Designing a minibinder against a Piscirickettsiaceae response regulatory domain-containing protein

The starting design is a 64-residue minibinder with a helix and three strands. Its first strand pairs, backbone to backbone, with a strand of the target, a response regulatory domain-containing protein from Piscirickettsiaceae.

Target sequence: MKDCATQENINVFAVDDSEVICSLLKITLEKSGLHLTLSRNLGDAKQIVQSTQFDLIIVDYMLSIEDNGLQLVEFLKETINAATPVLMLSAEIDEPIKQRAKQLGVKAWMKKPFSPDSITELSQRLLANQNIKRPTKPN

Starting binder: DDDDDRRIRRLLRLHIRRFRLENGEEVDEDFTYATIFDDDGYDMEFYYFTINGRRRVRIRRRRR

Co-folded model of the target and the binder:
């Protein structure tokens, strides 16, 4: 029997200050086979991204009155997650903020609210675009 | 801004209406909008919607 490709978790980090959104993301994306780590604030998120490399980072723009997701995106540049694709979530379509996210290298933007199917489909697309840079062999 | 938001909603309604006319199916108003930023000078716009309980996605390239 030939070995299958090495089984590795596909690790996704999600940052949102809403417990409801964090729960939705975890339930939804883990049903599709992804492994989720969650954080509800910028400070914890910074510690996590310094110690763990992820395949995708999902971050809400509004994290608190004082903190936004672009601060995390800027911080990632100095970590082992500098090349990790970022999906930003936002309750409002704000073109200046969307353009700033693009300039900072955010890979994708999704408007809230989102359906479970839509976040799953978009996340899988972003993960598929990273297959070229991973040591895996298609079978 | 408010103009961009109205444009996106209008585009989604037009996509749903066209799909309904071409397929004769009911279309639910459960939709989401997303963008993937592309390096080739175009963005990829995604319109996620549900038709008769079935998920659909419409993808459009847009020049910046």
């Amino acid at each position: 029997m030939k070995d299958c490709a090495t089984q590795e978790n596909i690790n996704v980090f999600a940052v949102d200050d809403s417990e409801v959104i964090c729960s939705l993301l975890k339930i939804t994306l883990e049903k599709s086979g992804l492994h989720l780590t969650l954080s509800r604030n910028l400070g914890d998120a910074k510690q996590i991204v310094q110690s763990t490399q992820f395949d995708l980072i999902i971050v809400d723009y509004m994290l608190s009155i004082e903190d936004n997701g672009l601060q995390l995106v800027e911080f990632l540049k100095e970590t082992i997650n500098a090349a990790t694709p970022v999906l930003m979530l936002s309750a409002e379509i704000d073109e200046p903020i969307k353009q700033r996210a693009k300039q900072l290298g955010v890979k994708a933007w999704m408007k809230k609210p989102f359906s479970p199917d839509s976040i799953t489909e978009l996340s899988q697309r972003l993960l598929a675009n990273q297959n070229i840079k991973r040591p895996t062999k298609p079978n | 801004d408010d103009d961009d938001d109205r444009r996106i909603r209008r585009l989604l309604r037009l996509h749903i209406r066209r799909f309904r006319l071409e397929n004769g199916e009911e279309v639910d108003e459960d939709f989401t909008y997303a963008t993937i930023f592309d390096d080739d000078g175009y963005d990829m716009e995604f319109y996620y919607f549900t038709i008769n309980g079935r998920r659909r996605v419409r993808i459009r390239r847009r020049r910046r």

Binder Y33, T35 and F37 form backbone hydrogen bonds with target K111, W109 and K107, respectively. Binder I36, F46 and Y48 rest against the target helix bearing E121, L122 and R125. Every structure and binding outcome here is a computed prediction, not a measurement. Each round makes swaps in the baseline, the best binder so far, and is judged against it.

1. If D5N were adopted, would it be worth keeping? Not especially; predicted binding barely changes. In the binder's helix, D5 has no steady partner, while neutral N5 hydrogen-bonds to target E92. Binder T32 also gains a bond to target S118, but binder Y48 leaves target M110.

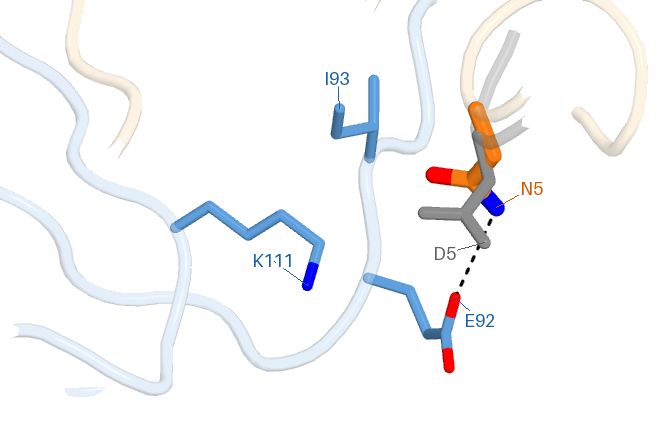
D5N with target E92, I93 and K111; close-ups show the old side chain in gray, the new in orange and target residues in blue. The close-ups each come from a single predicted structure, whose polar contacts are dashed; the text counts only contacts that most of the models share.

2. Up, down or flat: how does D1G affect predicted binding? Flat. Neither aspartate nor glycine holds onto the target from the binder's N-terminal loop, so this charge seems dispensable.

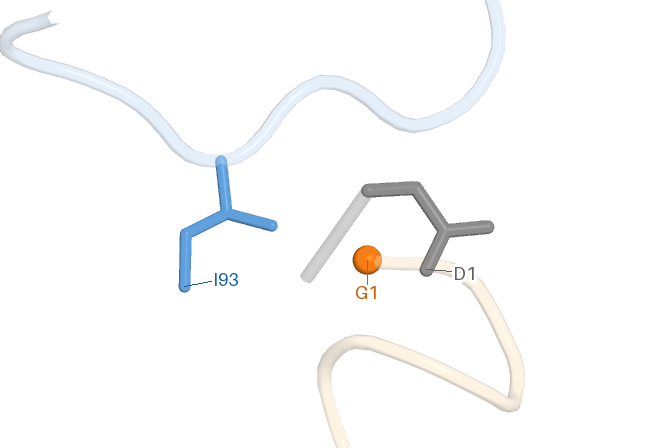
D1G with target I93.

3. What does F46S do to binding? It leaves predicted binding about the same. On the binder's second strand, F46 lies against target R125, a contact the small serine loses. Binder I36 and Y48 shed contacts too, suggesting that this edge of the interface tolerates some loosening.

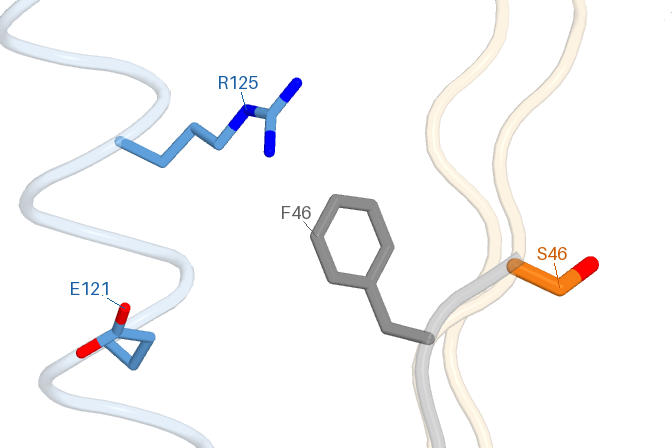
F46S with target E121 and R125.

4. Would F37M+Y48H be worth keeping? No, predicted binding declines. Binder F37 nestles among target K98, K102 and V106 through W109, while Y48, on the binder's second strand, meets target M110 and S118 and hydrogen-bonds to target E121. The variant cannot be placed reliably, so its contacts are unknown. Reduced aromatic packing is a plausible cause, but neither swap can be blamed alone.

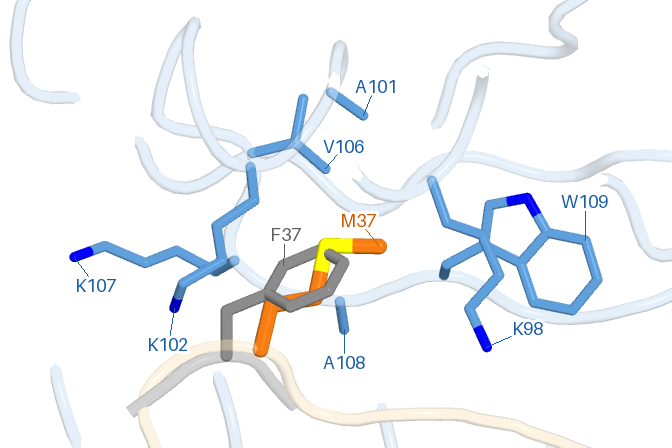
F37M with target K98, K102 and V106 through W109.

5. Does Y33D+A34E send predicted binding up, down or nowhere? Down. In the binder's pairing strand, Y33 touches target I93 and hydrogen-bonds to target K98, and A34 sits against target M110. The new binding arrangement is uncertain. Carboxylates may suit these partly nonpolar surroundings poorly, though the two effects cannot be separated.

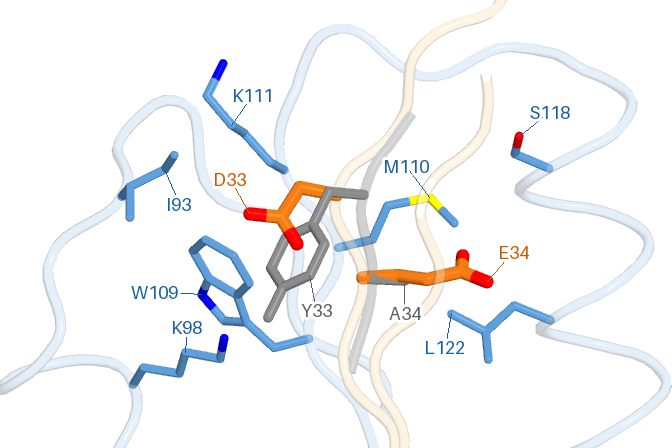
Y33D+A34E with target I93, K98, M110 and K111.

6. What does H15Q do to binding? It greatly enhances predicted binding. H15, in the binder's helix, has no lasting contact, whereas Q15 fits against target I21 and P113 and hydrogen-bonds to the backbone of target F114. Its flexible amide probably reaches where the ring cannot, anchoring the helix. Binder D4 also meets target I27 and binder T32 bonds to target S118, although binder Y48 leaves target M110. H15Q enters the baseline.

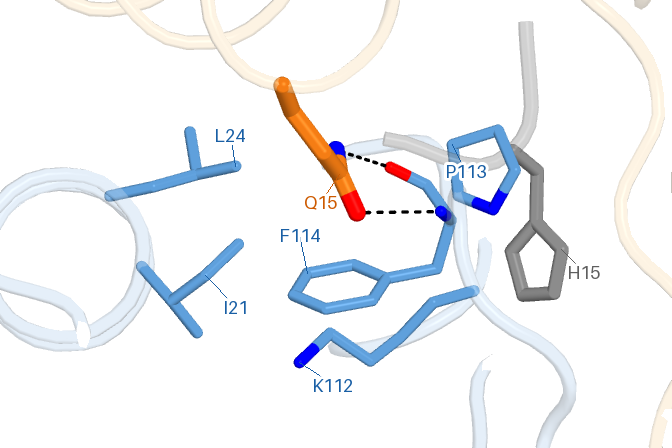
H15Q with target I21, P113 and F114, the old binder overlaid on the new pose.

7. If T32S+I51V were adopted, would it be worth keeping? Yes, predicted binding improves, and both swaps join the baseline. In the binder's first strand, S32 gives up threonine's packing against target M110, F114 and S118 but keeps the hydrogen bonds to target S115 and S118. Binder R55 gains a bond to target S115. Binder position 51, in the second strand, has no steady target contact either way. The polar network may settle better, but neither swap earns separate credit.

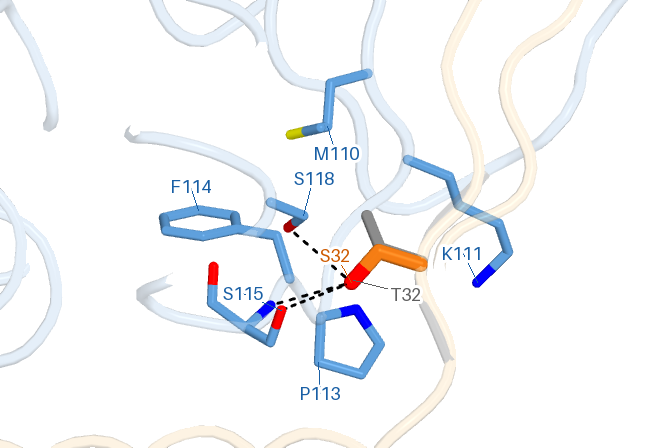
T32S with target M110, F114, S115 and S118.

8. Up, down or flat: where does R64E take computed binding? Flat. Reversing the charge at the binder's C-terminus trades a salt bridge with target E95 for one with target K102, apparently an even exchange. Binder S32 also picks up contact with target F114.

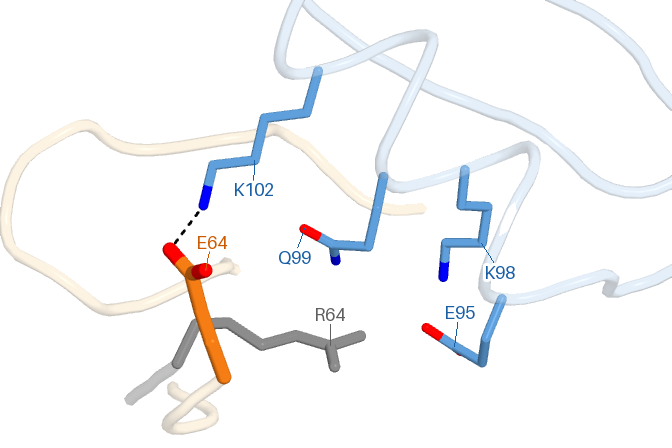
R64E with target E95 and K102.

9. What is the effect of D4Q+L11E? It severely impairs predicted binding. In the binder's helix, L11 covers target V20, S23 and L24, and D4 touches target I27. Afterward the binder shifts: its E11 has no steady partner and its Q4 meets target I93. Binder R7 and I8 leave target I27, and binder D5 loses its salt bridge to target K31. A charge facing a largely nonpolar patch is a likely cause, though L11E is not tested alone.

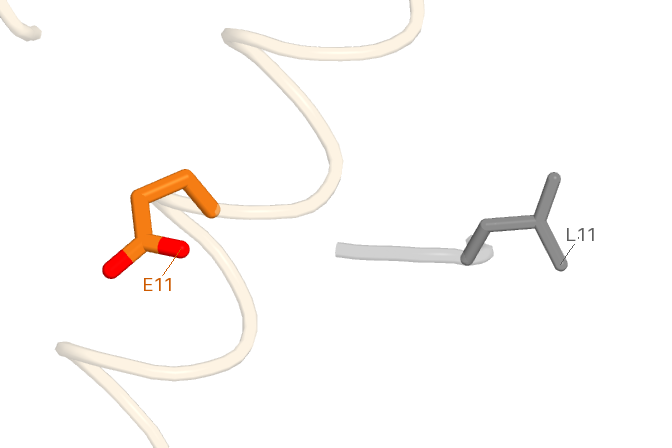
L11E, the old binder overlaid on the new pose, with no target residue near enough to draw.

10. Would F19H be worth adopting? Yes, modelled binding improves, and the baseline takes it. In the binder's helix, F19 lies against target K112 and P113, while H19 lies against target A91 and P113. Binder E25 gains a salt bridge with target K111. A smaller, more polar ring may better suit this lysine-bearing stretch.

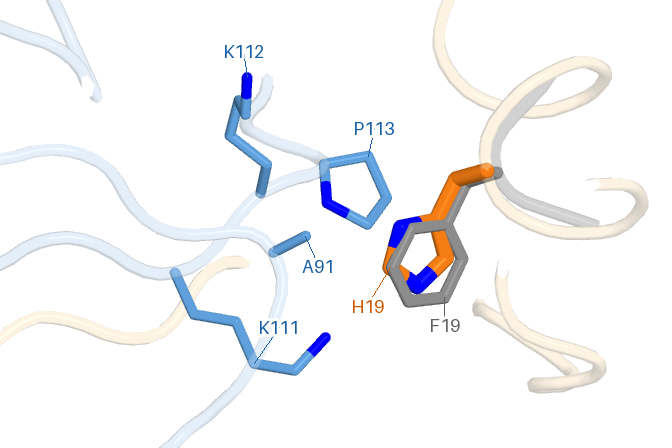
F19H with target A91, K111, K112 and P113.

11. Is predicted binding up, down or flat with F31L? Down, by a lot. This binder loop residue only grazes target P113 before and after, and binder Y48 even regains target M110, so the contacts do not explain the loss. The ring might support the binder's own fold.

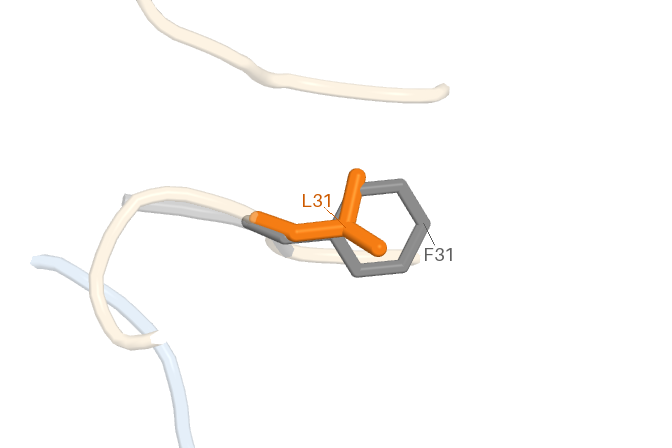
F31L, with no target residue near enough to draw.

12. What does R64Q do to binding? It leaves computed binding essentially unchanged. In this comparison, both arginine and glutamine merely brush target K102. Together with round 8, this suggests that charge matters little at the binder's tail end.

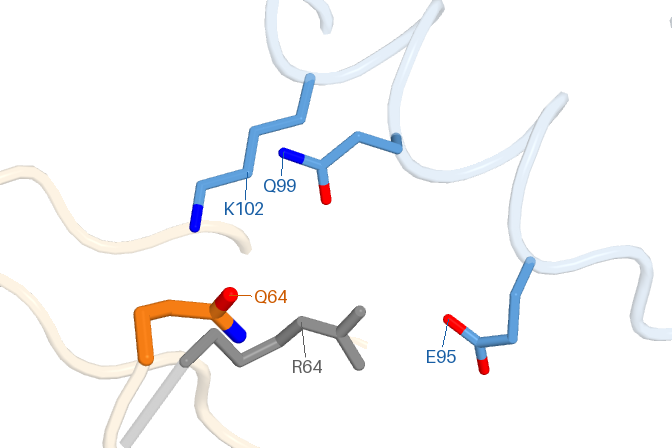
R64Q with target E95, Q99 and K102.

13. If L12H were adopted, would it be worth keeping? Yes, predicted binding improves, so it joins the baseline. In the binder's helix, L12 touches target P116, and H12 reaches target S115 as well. A flat, polar ring plausibly suits a surface combining proline with a hydroxyl.

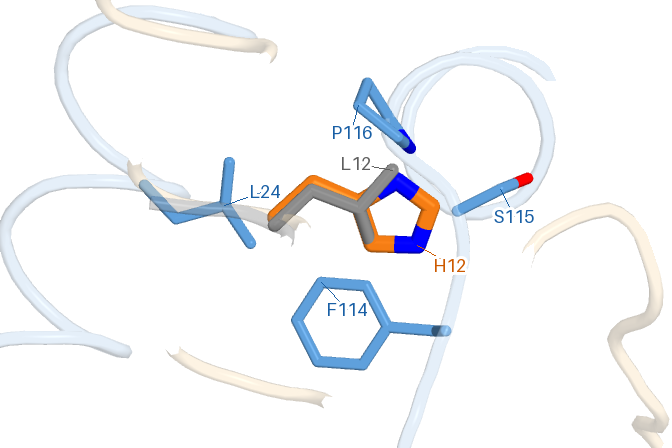
L12H with target S115 and P116.

14. Up, down or flat: how does I8Y affect modelled binding? Sharply down. I8, in the binder's helix, tucks among target I27, T28 and P116. With tyrosine the binder repositions, and its Y8 meets target I93 instead. Binder D4 and R7 lose target I27, and binder D5 loses target K31. The ring is probably too bulky for the original niche.

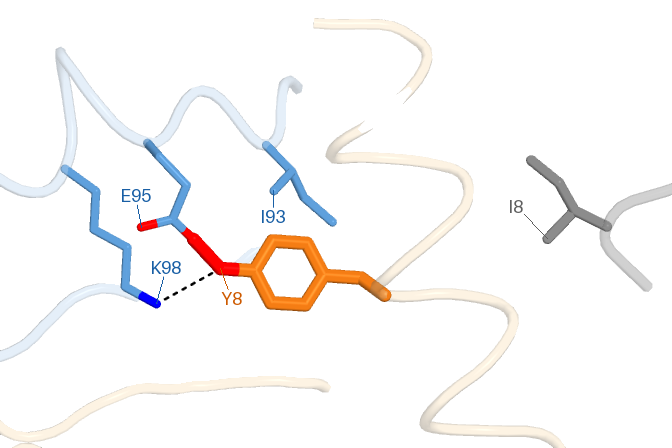
I8Y with target I93, E95 and K98, the old binder overlaid on the new pose.

15. What is the effect of D4L+N23I? Predicted binding stays about level. Along the binder's helix, L4 keeps aspartate's contact with target I27 and adds target K31, while I23 settles against target A91 and E92, which asparagine only skims. Binder R7 loses target I27. The added nonpolar surface brings no evident net benefit.

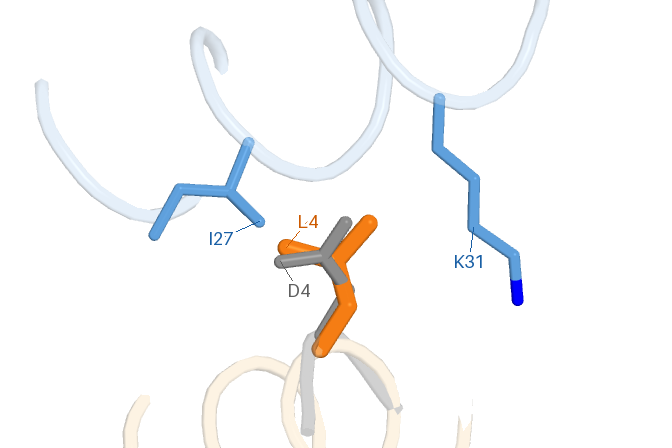
D4L with target I27 and K31.

16. Would Y48W be worth keeping? Not especially; expected binding hardly moves. On the binder's second strand, tryptophan matches tyrosine's packing against target M110, S118 and E121 and also hydrogen-bonds to that glutamate. Either aromatic donor seems adequate.

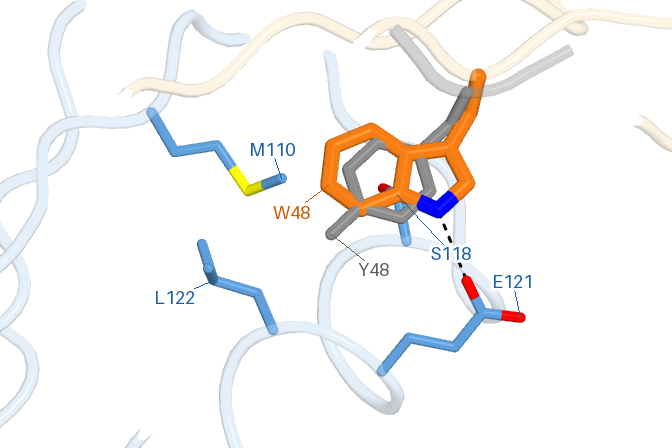
Y48W with target M110, S118 and E121.

17. Is predicted binding up, down or flat with E29P? Flat. Both residues make only glancing contact with target S115, and this binder loop appears to accept proline's rigidity. Binder R64 loses its salt bridge to target E95 at no clear cost.

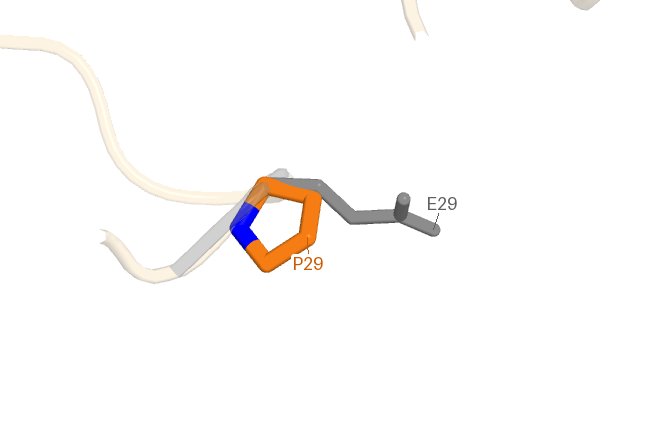
E29P, with no target residue near enough to draw.

The best design carries L12H+H15Q+F19H+T32S+I51V. It is predicted to bind far better than the start, with a confidently modelled interface.

Final binder: DDDDDRRIRRLHRLQIRRHRLENGEEVDEDFSYATIFDDDGYDMEFYYFTVNGRRRVRIRRRRR

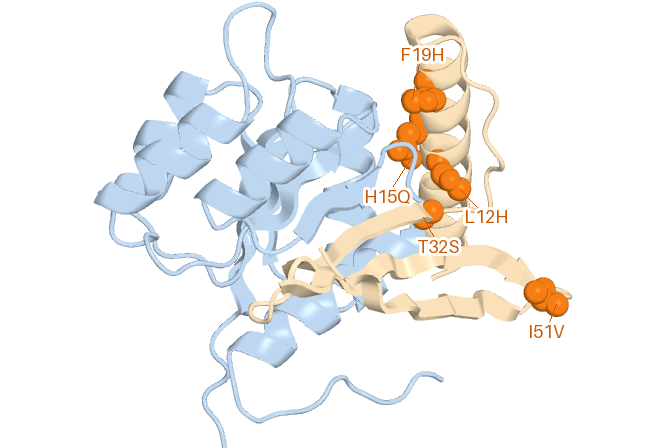
The whole final complex, with the target pale blue, the binder pale orange and side chains that differ from the start as orange spheres.

The predictions favor a binder that grips this target with both a strand and a helix. Binder residues 33 to 37 pair with target K107 to K111, using aromatic Y33 and F37 and small A34, although those side chains are probed only in double swaps. Nearby, a hydroxyl at binder position 32 bonds to target S115 and S118, and either tyrosine or tryptophan serves at binder position 48.

On the binder's helix, the predictions favor glutamine at 15 to reach the backbone of target F114, histidines at 12 and 19 beside target P116 and P113, and aliphatic residues at 8 and 11 facing the target helix from V20 to T28. They argue against a bulky ring at binder position 8, against replacing binder F31 with leucine and, less certainly, against acids at binder positions 11, 33 and 34. Swaps at the binder's termini, or at its positions 29 and 46, make little predicted difference.